Researcher: The target is a metallopeptidase from the TACK group: MKLVISRDSYFKAYIVYLILNGNVEYALNLLSKYHNISPPRVRVKRVKGCSRALAVYSLRDKTIYIQSGEYYSNPFVILHEYYHHLRNYGGVHRGTEYKADEYALDFINEYRRVVKSLV

The starting minibinder is: RYLFLLITDNPEILAAFTPNDDGTFKVELFDDEDDDVSEKILDEKEAKELVEEIKKEAEKQGLKANVLEMPVQ

Folding the sequences together gives this model.
Amino acid sequence: MKLVISRDSYFKAYIVYLILNGNVEYALNLLSKYHNISPPRVRVKRVKGCSRALAVYSLRDKTIYIQSGEYYSNPFVILHEYYHHLRNYGGVHRGTEYKADEYALDFINEYRRVVKSLV
Amino acid sequence: RYLFLLITDNPEILAAFTPNDDGTFKVELFDDEDDDVSEKILDEKEAKELVEEIKKEAEKQGLKANVLEMPVQ
């Protein structure tokens, strides 16, 4: 089966590229336009009661809190929490973490496919 | 090596340009009607002309298109 890089694959790859290069807010603004929703806020700040998480999404203020600056450019961490923002109107908790992981990995895998196709 | 993406503000990928070693570009055009990808090999002049043509067409539809660079190293 011949693999073709689709329009969506190029877009996902670009989002991952932006996050890796520290352009998280721009990346999430583009991604939110793509989904036709308002973008979340992103802040580097520790949240009480969440000391073991790398990041957490707060529905109350629609903010992704990155618990340490080292995770700010981590596409998996960012896109995992972004999925919780994207699911703002749906159910929470069970199954949601699996889907957040799948969402983030889908973007990262498409980035890897695009980069590999250029070498 | 660089990937060049032509993207609109809403956003939508219209084309991808991959430079070849000989100075030509592999150009992938995304067509909304058929959801097909057209692939062409263009020289630098032809590629630049195509970018401007696509930007003009996007403007007729009320969209702004930009060329984005994505380094691949």

Modeller: Every structure and change in binding described here is a computed prediction, not a measurement.

Researcher: The first round changes binder Leu5 to Met, Asp9 to Gly and Glu28 to Asn. Leu5 rests against target Tyr10 and Tyr14, Asp9 grazes target Lys33, and Glu28 packs and hydrogen-bonds with target Tyr10. What would you expect?

Modeller: Probably weaker binding, so the start remains the parent sequence. Met5 and Gly9 keep similar contacts. Asn28 retains the hydrogen bond but loses the packing, perhaps because it is shorter.

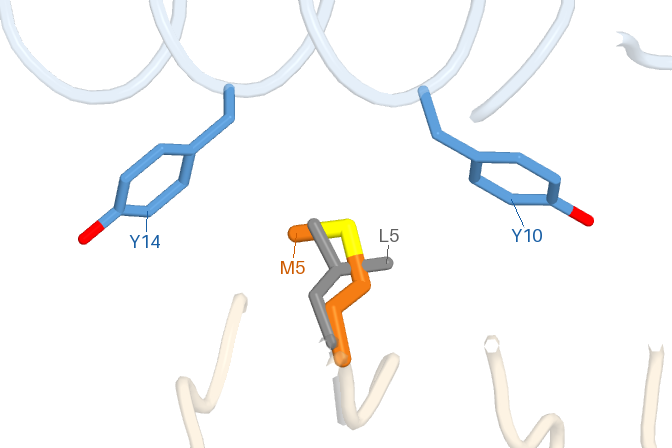
Leu5 to Met near target Tyr10 and Tyr14, with the old side chain gray, the new orange and target residues blue. Dashes in these pictures mark polar contacts in a single prediction; some don't hold up in repeat predictions, and the text doesn't count them.

Researcher: Is binding lost with Phe30 to His and Glu69 to Asp? Phe30 covers target Ser6, Arg7 and Tyr10, with a backbone hydrogen bond to that arginine. Glu69 brushes target Tyr17.

Modeller: Yes, predicted binding declines sharply, and no reliable pose emerges. The more polar histidine may replace the phenyl ring poorly, though neither substitution is isolated.

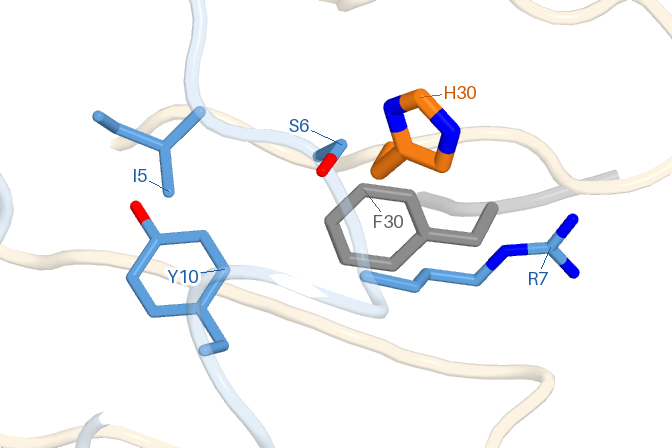
Phe30 to His near target Ser6, Arg7 and Tyr10.

Researcher: Binder Arg1 hydrogen-bonds to target Leu118's backbone, while binder Leu5 and Leu68 share target Tyr14. With only Arg1 to Glu, Leu5 to Val and Leu68 to His, would binding stay the same?

Modeller: No, it is predicted to decrease. His68 adds a hydrogen bond to target Tyr14, but Glu1 and Val5 lose steady contact. Valine may be too short to reach the tyrosines.

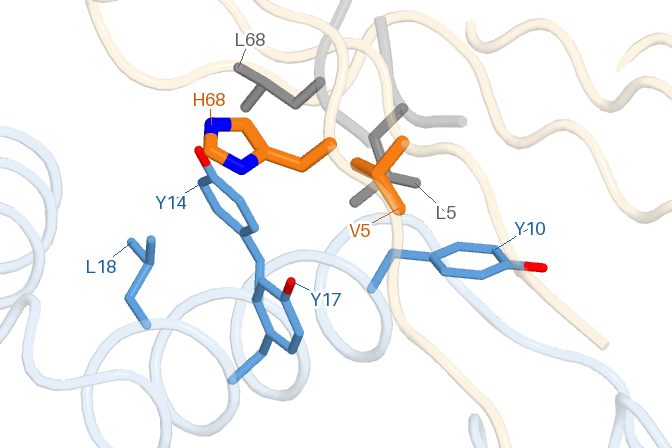
Leu68 to His and Leu5 to Val near target Tyr10 and Tyr14.

Researcher: How would Arg1 to Met, Ile13 to Lys and Glu69 to Ala change the interaction? Ile13 nestles among target Arg7, Tyr10 and Phe11; the others reach target Leu118 and, faintly, Tyr17.

Modeller: They are predicted to weaken it greatly, leaving the pose uncertain. Burying lysine's charge against aromatic rings is one plausible cause.

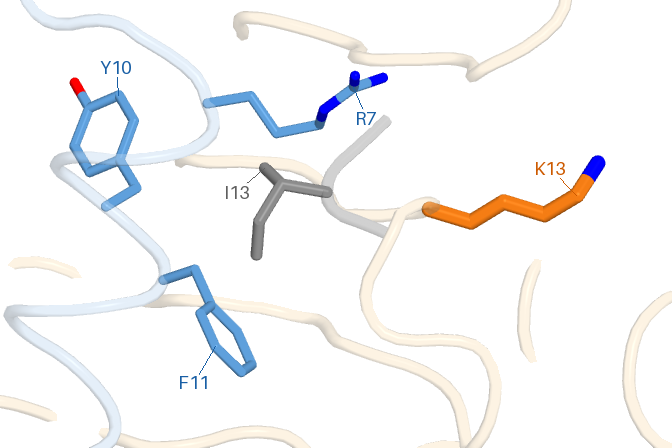
Ile13 to Lys near target Arg7, Tyr10 and Phe11.

Researcher: Suppose the parent sequence acquires Asp9 to Trp, beside target Lys33, and Leu68 to Phe, against target Tyr14. Which way would binding move?

Modeller: Steeply downward, by prediction. There is no trustworthy pose to inspect, but either larger ring might crowd the interface.

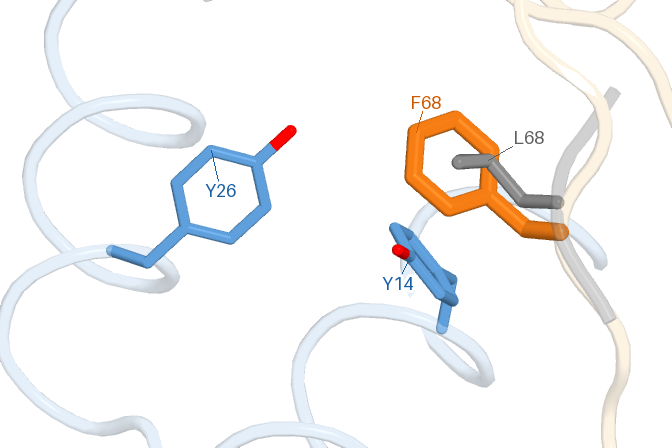
Leu68 to Phe near target Tyr14 and Tyr26.

Researcher: What would you expect from Pro11 to Trp and Val72 to Leu? Pro11 sits in a loop against target Phe11, Leu30, Lys33 and Tyr34. Val72 meets target Val115 and Leu118.

Modeller: Binding is expected to weaken. Leu72 adds target Tyr17 and Tyr111, but Trp11 loses target Phe11 and Tyr34, suggesting that compact proline fits there better.

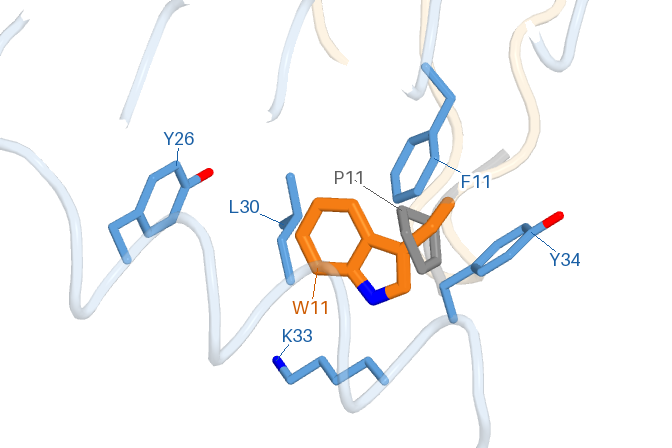
Pro11 to Trp near target Phe11, Leu30, Lys33 and Tyr34.

Researcher: Is binding lost with Ala47 to Val and Glu69 to Lys? Ala47, in the binder's helix, has no lasting target contact, and Glu69 only skims target Tyr17.

Modeller: No, predicted binding improves, and both join the parent sequence. Their contacts are unchanged and don't explain the gain.

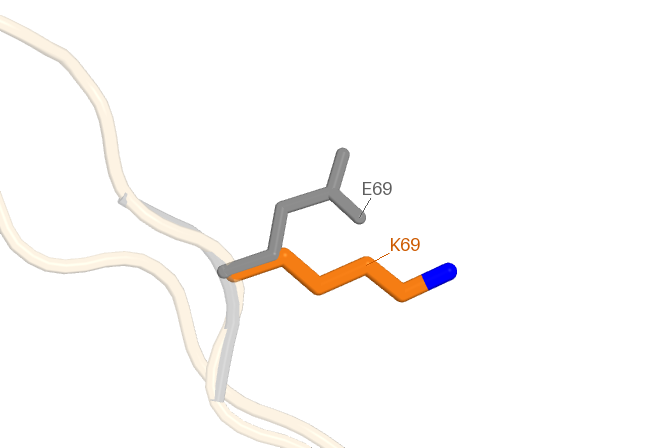
Glu69 to Lys, with no target residue close enough to draw.

Researcher: Would binding hold with just Asp9 to Gln, Glu28 to Tyr and Phe30 to Thr? Asp9 now has a backbone hydrogen bond with target Lys33, and the other two press on target Tyr10.

Modeller: No, it is predicted to fall substantially. Gln9 and Tyr28 lose the hydrogen bonds at their positions, although Tyr28 reaches target Leu118. Thr30 holds target Arg7 but gives up target Ser6 and Tyr10. A looser grip around that tyrosine may contribute.

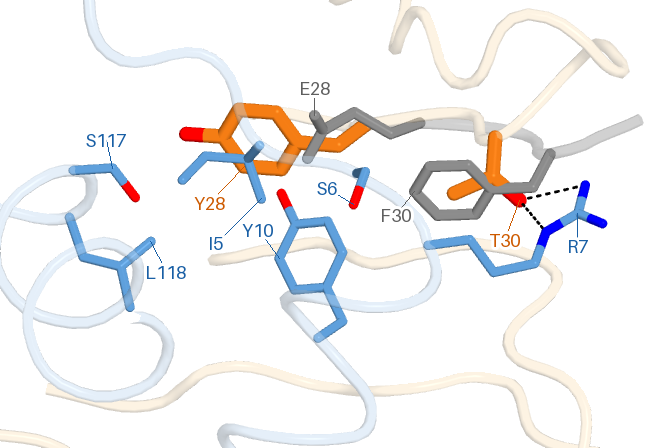
Phe30 to Thr and Glu28 to Tyr near target Arg7, Tyr10 and Leu118.

Researcher: How would Leu5 to Ile and Leu68 to Gly change the interaction? Both leucines lie against target Tyr14, and the first also meets target Tyr10.

Modeller: They are predicted to strengthen it, and both carry forward. Ile5 keeps only target Tyr14, which Gly68 hardly reaches. Binder Ile7 gains target Phe11, while contacts with target Ser6 and Val115 lapse. Beta-branched isoleucine may suit the strand, but the contacts offer no clear explanation.

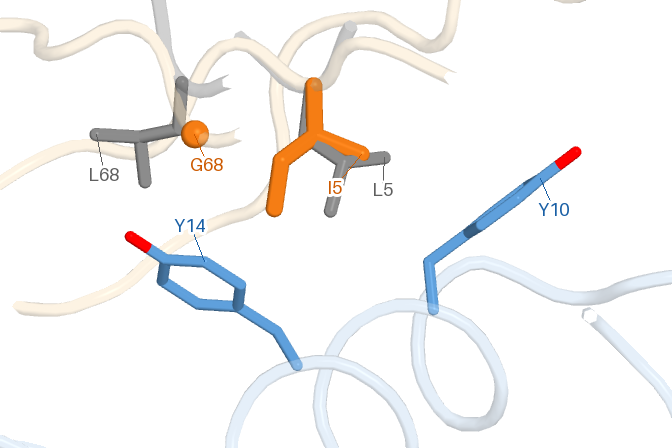
Leu5 to Ile and Leu68 to Gly near target Tyr10 and Tyr14.

Researcher: With Ile13 to Val, Pro71 to Arg and Val72 to Leu, which way would binding move? Ile13 touches target Arg7, Tyr10 and Phe11, Pro71 target Tyr17, and Val72 target Leu118.

Modeller: Upward, by prediction, so all three enter the parent sequence. Val13 stops packing against target Arg7 but keeps their backbone hydrogen bond and both aromatic contacts. Arg71 makes a backbone hydrogen bond with target Tyr17, and Leu72 spans target Tyr111, Val115 and Leu118. That wider hydrophobic coverage may help, though Leu72 brings no net gain alongside Trp11.

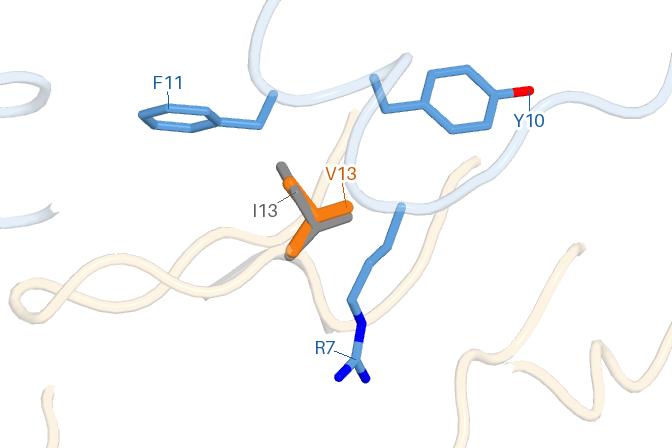
Ile13 to Val near target Arg7, Tyr10 and Phe11.

Researcher: What would you expect from Leu14 to Asp and Asp35 to Gln? Neither original residue consistently touches the target.

Modeller: Weaker predicted binding, despite a new salt bridge from Asp14 to target Arg7. Aspartate generally suits strands poorly, which could outweigh the charge pairing.

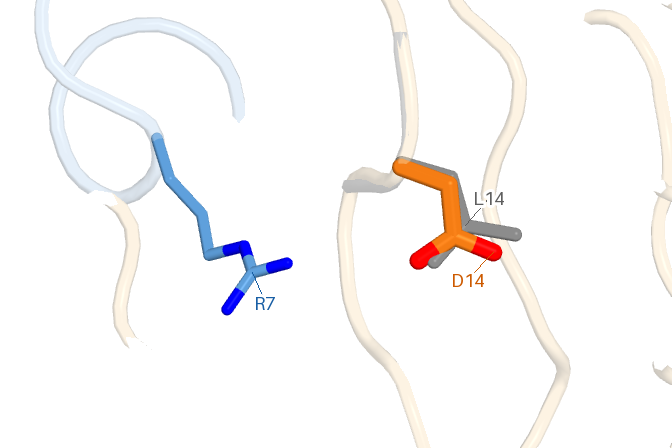
Leu14 to Asp near target Arg7.

Researcher: Is binding lost with Glu33 to Gly and Asp35 to Gln, both at loop positions without steady target contact?

Modeller: No, modelled binding is roughly preserved, and the parent sequence stands. Neither gains a contact. This hints that Asp14 is the liability in the previous round.

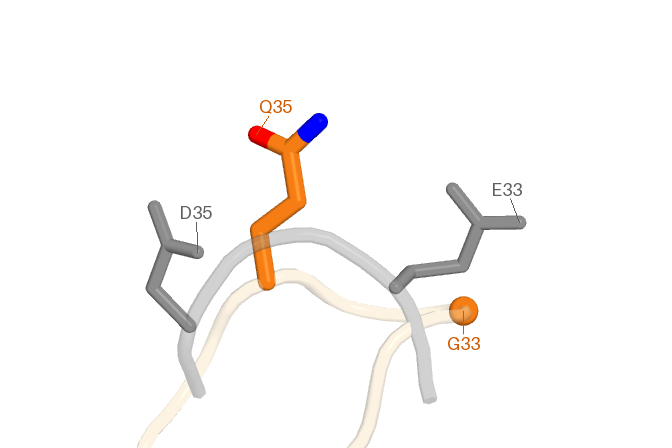
Glu33 to Gly and Asp35 to Gln, with no target residue close enough to draw.

Researcher: If Pro11 to Glu and Glu12 to Arg were the only differences, would binding stay the same? Pro11 occupies the patch around target Phe11, and Glu12 forms a salt bridge with target Arg7.

Modeller: No, a large decrease is predicted. Glu11 keeps proline's partners, but Arg12 puts a positive charge beside target Arg7. Repulsion is a likely contributor, and glutamate may also suit the largely hydrophobic patch poorly.

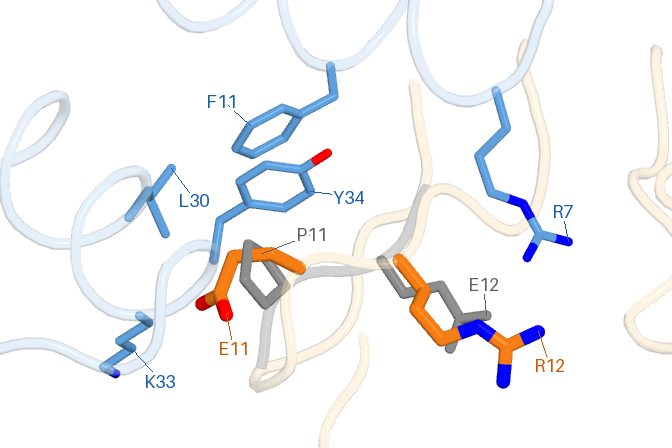
Pro11 to Glu and Glu12 to Arg near target Arg7, Phe11 and Tyr34.

Researcher: How would Phe4 to Tyr and Gln73 to Asn change the interaction? Neither position steadily engages the target.

Modeller: Little change is expected, and neither is kept. Both still lack target contacts, which probably explains it.

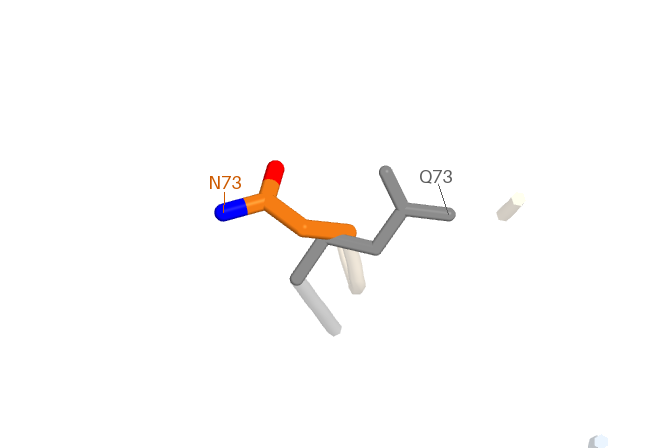
Gln73 to Asn, with no target residue close enough to draw.

Researcher: Suppose the parent sequence acquires Asp9 to Asn and Met70 to Lys. Asp9 grazes target Lys33, and Met70 lies against target Tyr14 and Tyr17. Where would binding go?

Modeller: Far downward in the prediction, with no dependable pose. Lysine may bury a charge where methionine offers nonpolar packing, though Asn9 could share the blame.

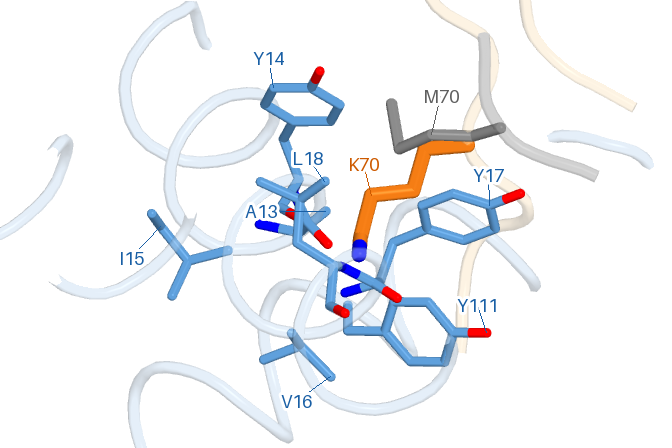
Met70 to Lys, laid onto the earlier design's pose, near target Tyr14 and Tyr17.

Researcher: What would you expect from Asn10 to Arg and Thr18 to Glu? Asn10 brushes target Lys33, and Thr18 rests on target Leu118.

Modeller: About the same predicted binding, so the parent sequence stays. Arg10 adds only a glancing contact with target Tyr34, and Glu18 keeps target Leu118, perhaps through its nonpolar stem.

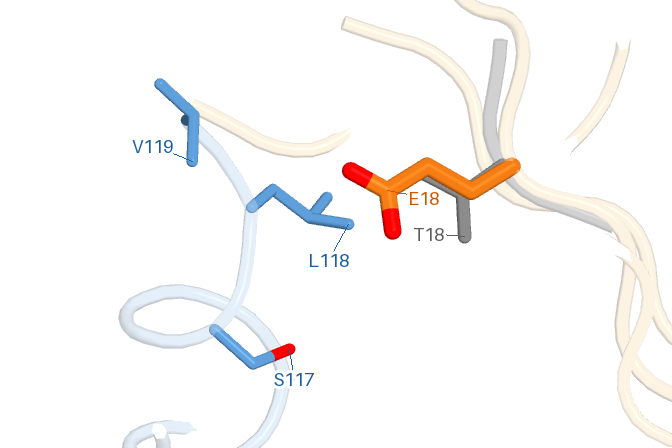
Thr18 to Glu near target Ser117, Leu118 and Val119.

Researcher: Which design is best overall?

Modeller: The one carrying Ile5, Val13, Val47, Gly68, Lys69, Arg71 and Leu72, predicted to bind far better than the start: RYLFILITDNPEVLAAFTPNDDGTFKVELFDDEDDDVSEKILDEKEVKELVEEIKKEAEKQGLKANVGKMRLQ

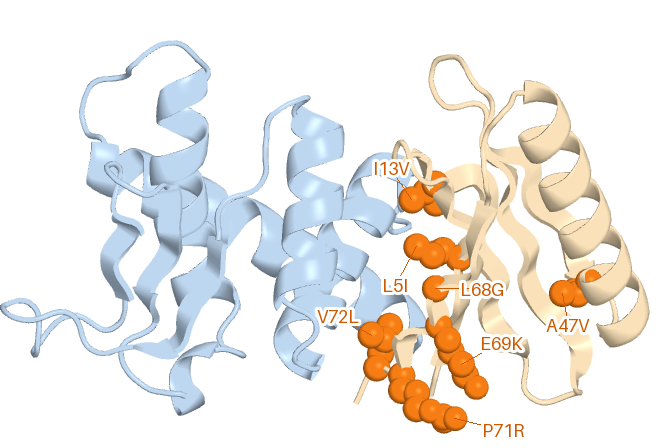
The final complex, with the target pale blue, the binder pale orange and side chains that differ from the start as orange spheres.

Researcher: What does this target want from a binder?

Modeller: The predictions favor nonpolar coverage of the target's helical Tyr10, Phe11, Tyr14 and Tyr17. The binder supplies it with branched Ile5, Ile7 and Val13, compact Pro11, aromatic Phe30 and flexible Met70, while its Leu72 covers the patch around target Val115 and Leu118. They also favor acidic binder Glu12 opposite target Arg7, and a side chain like binder Glu28 that both packs and hydrogen-bonds with target Tyr10.

Because the substitutions come in groups, individual preferences remain inferences. The predictions argue against charge at binder positions 11, 13 and 70, positive charge at 12, aspartate at 14, bulky rings at 9, 11 and 68, and smaller polar residues at 30.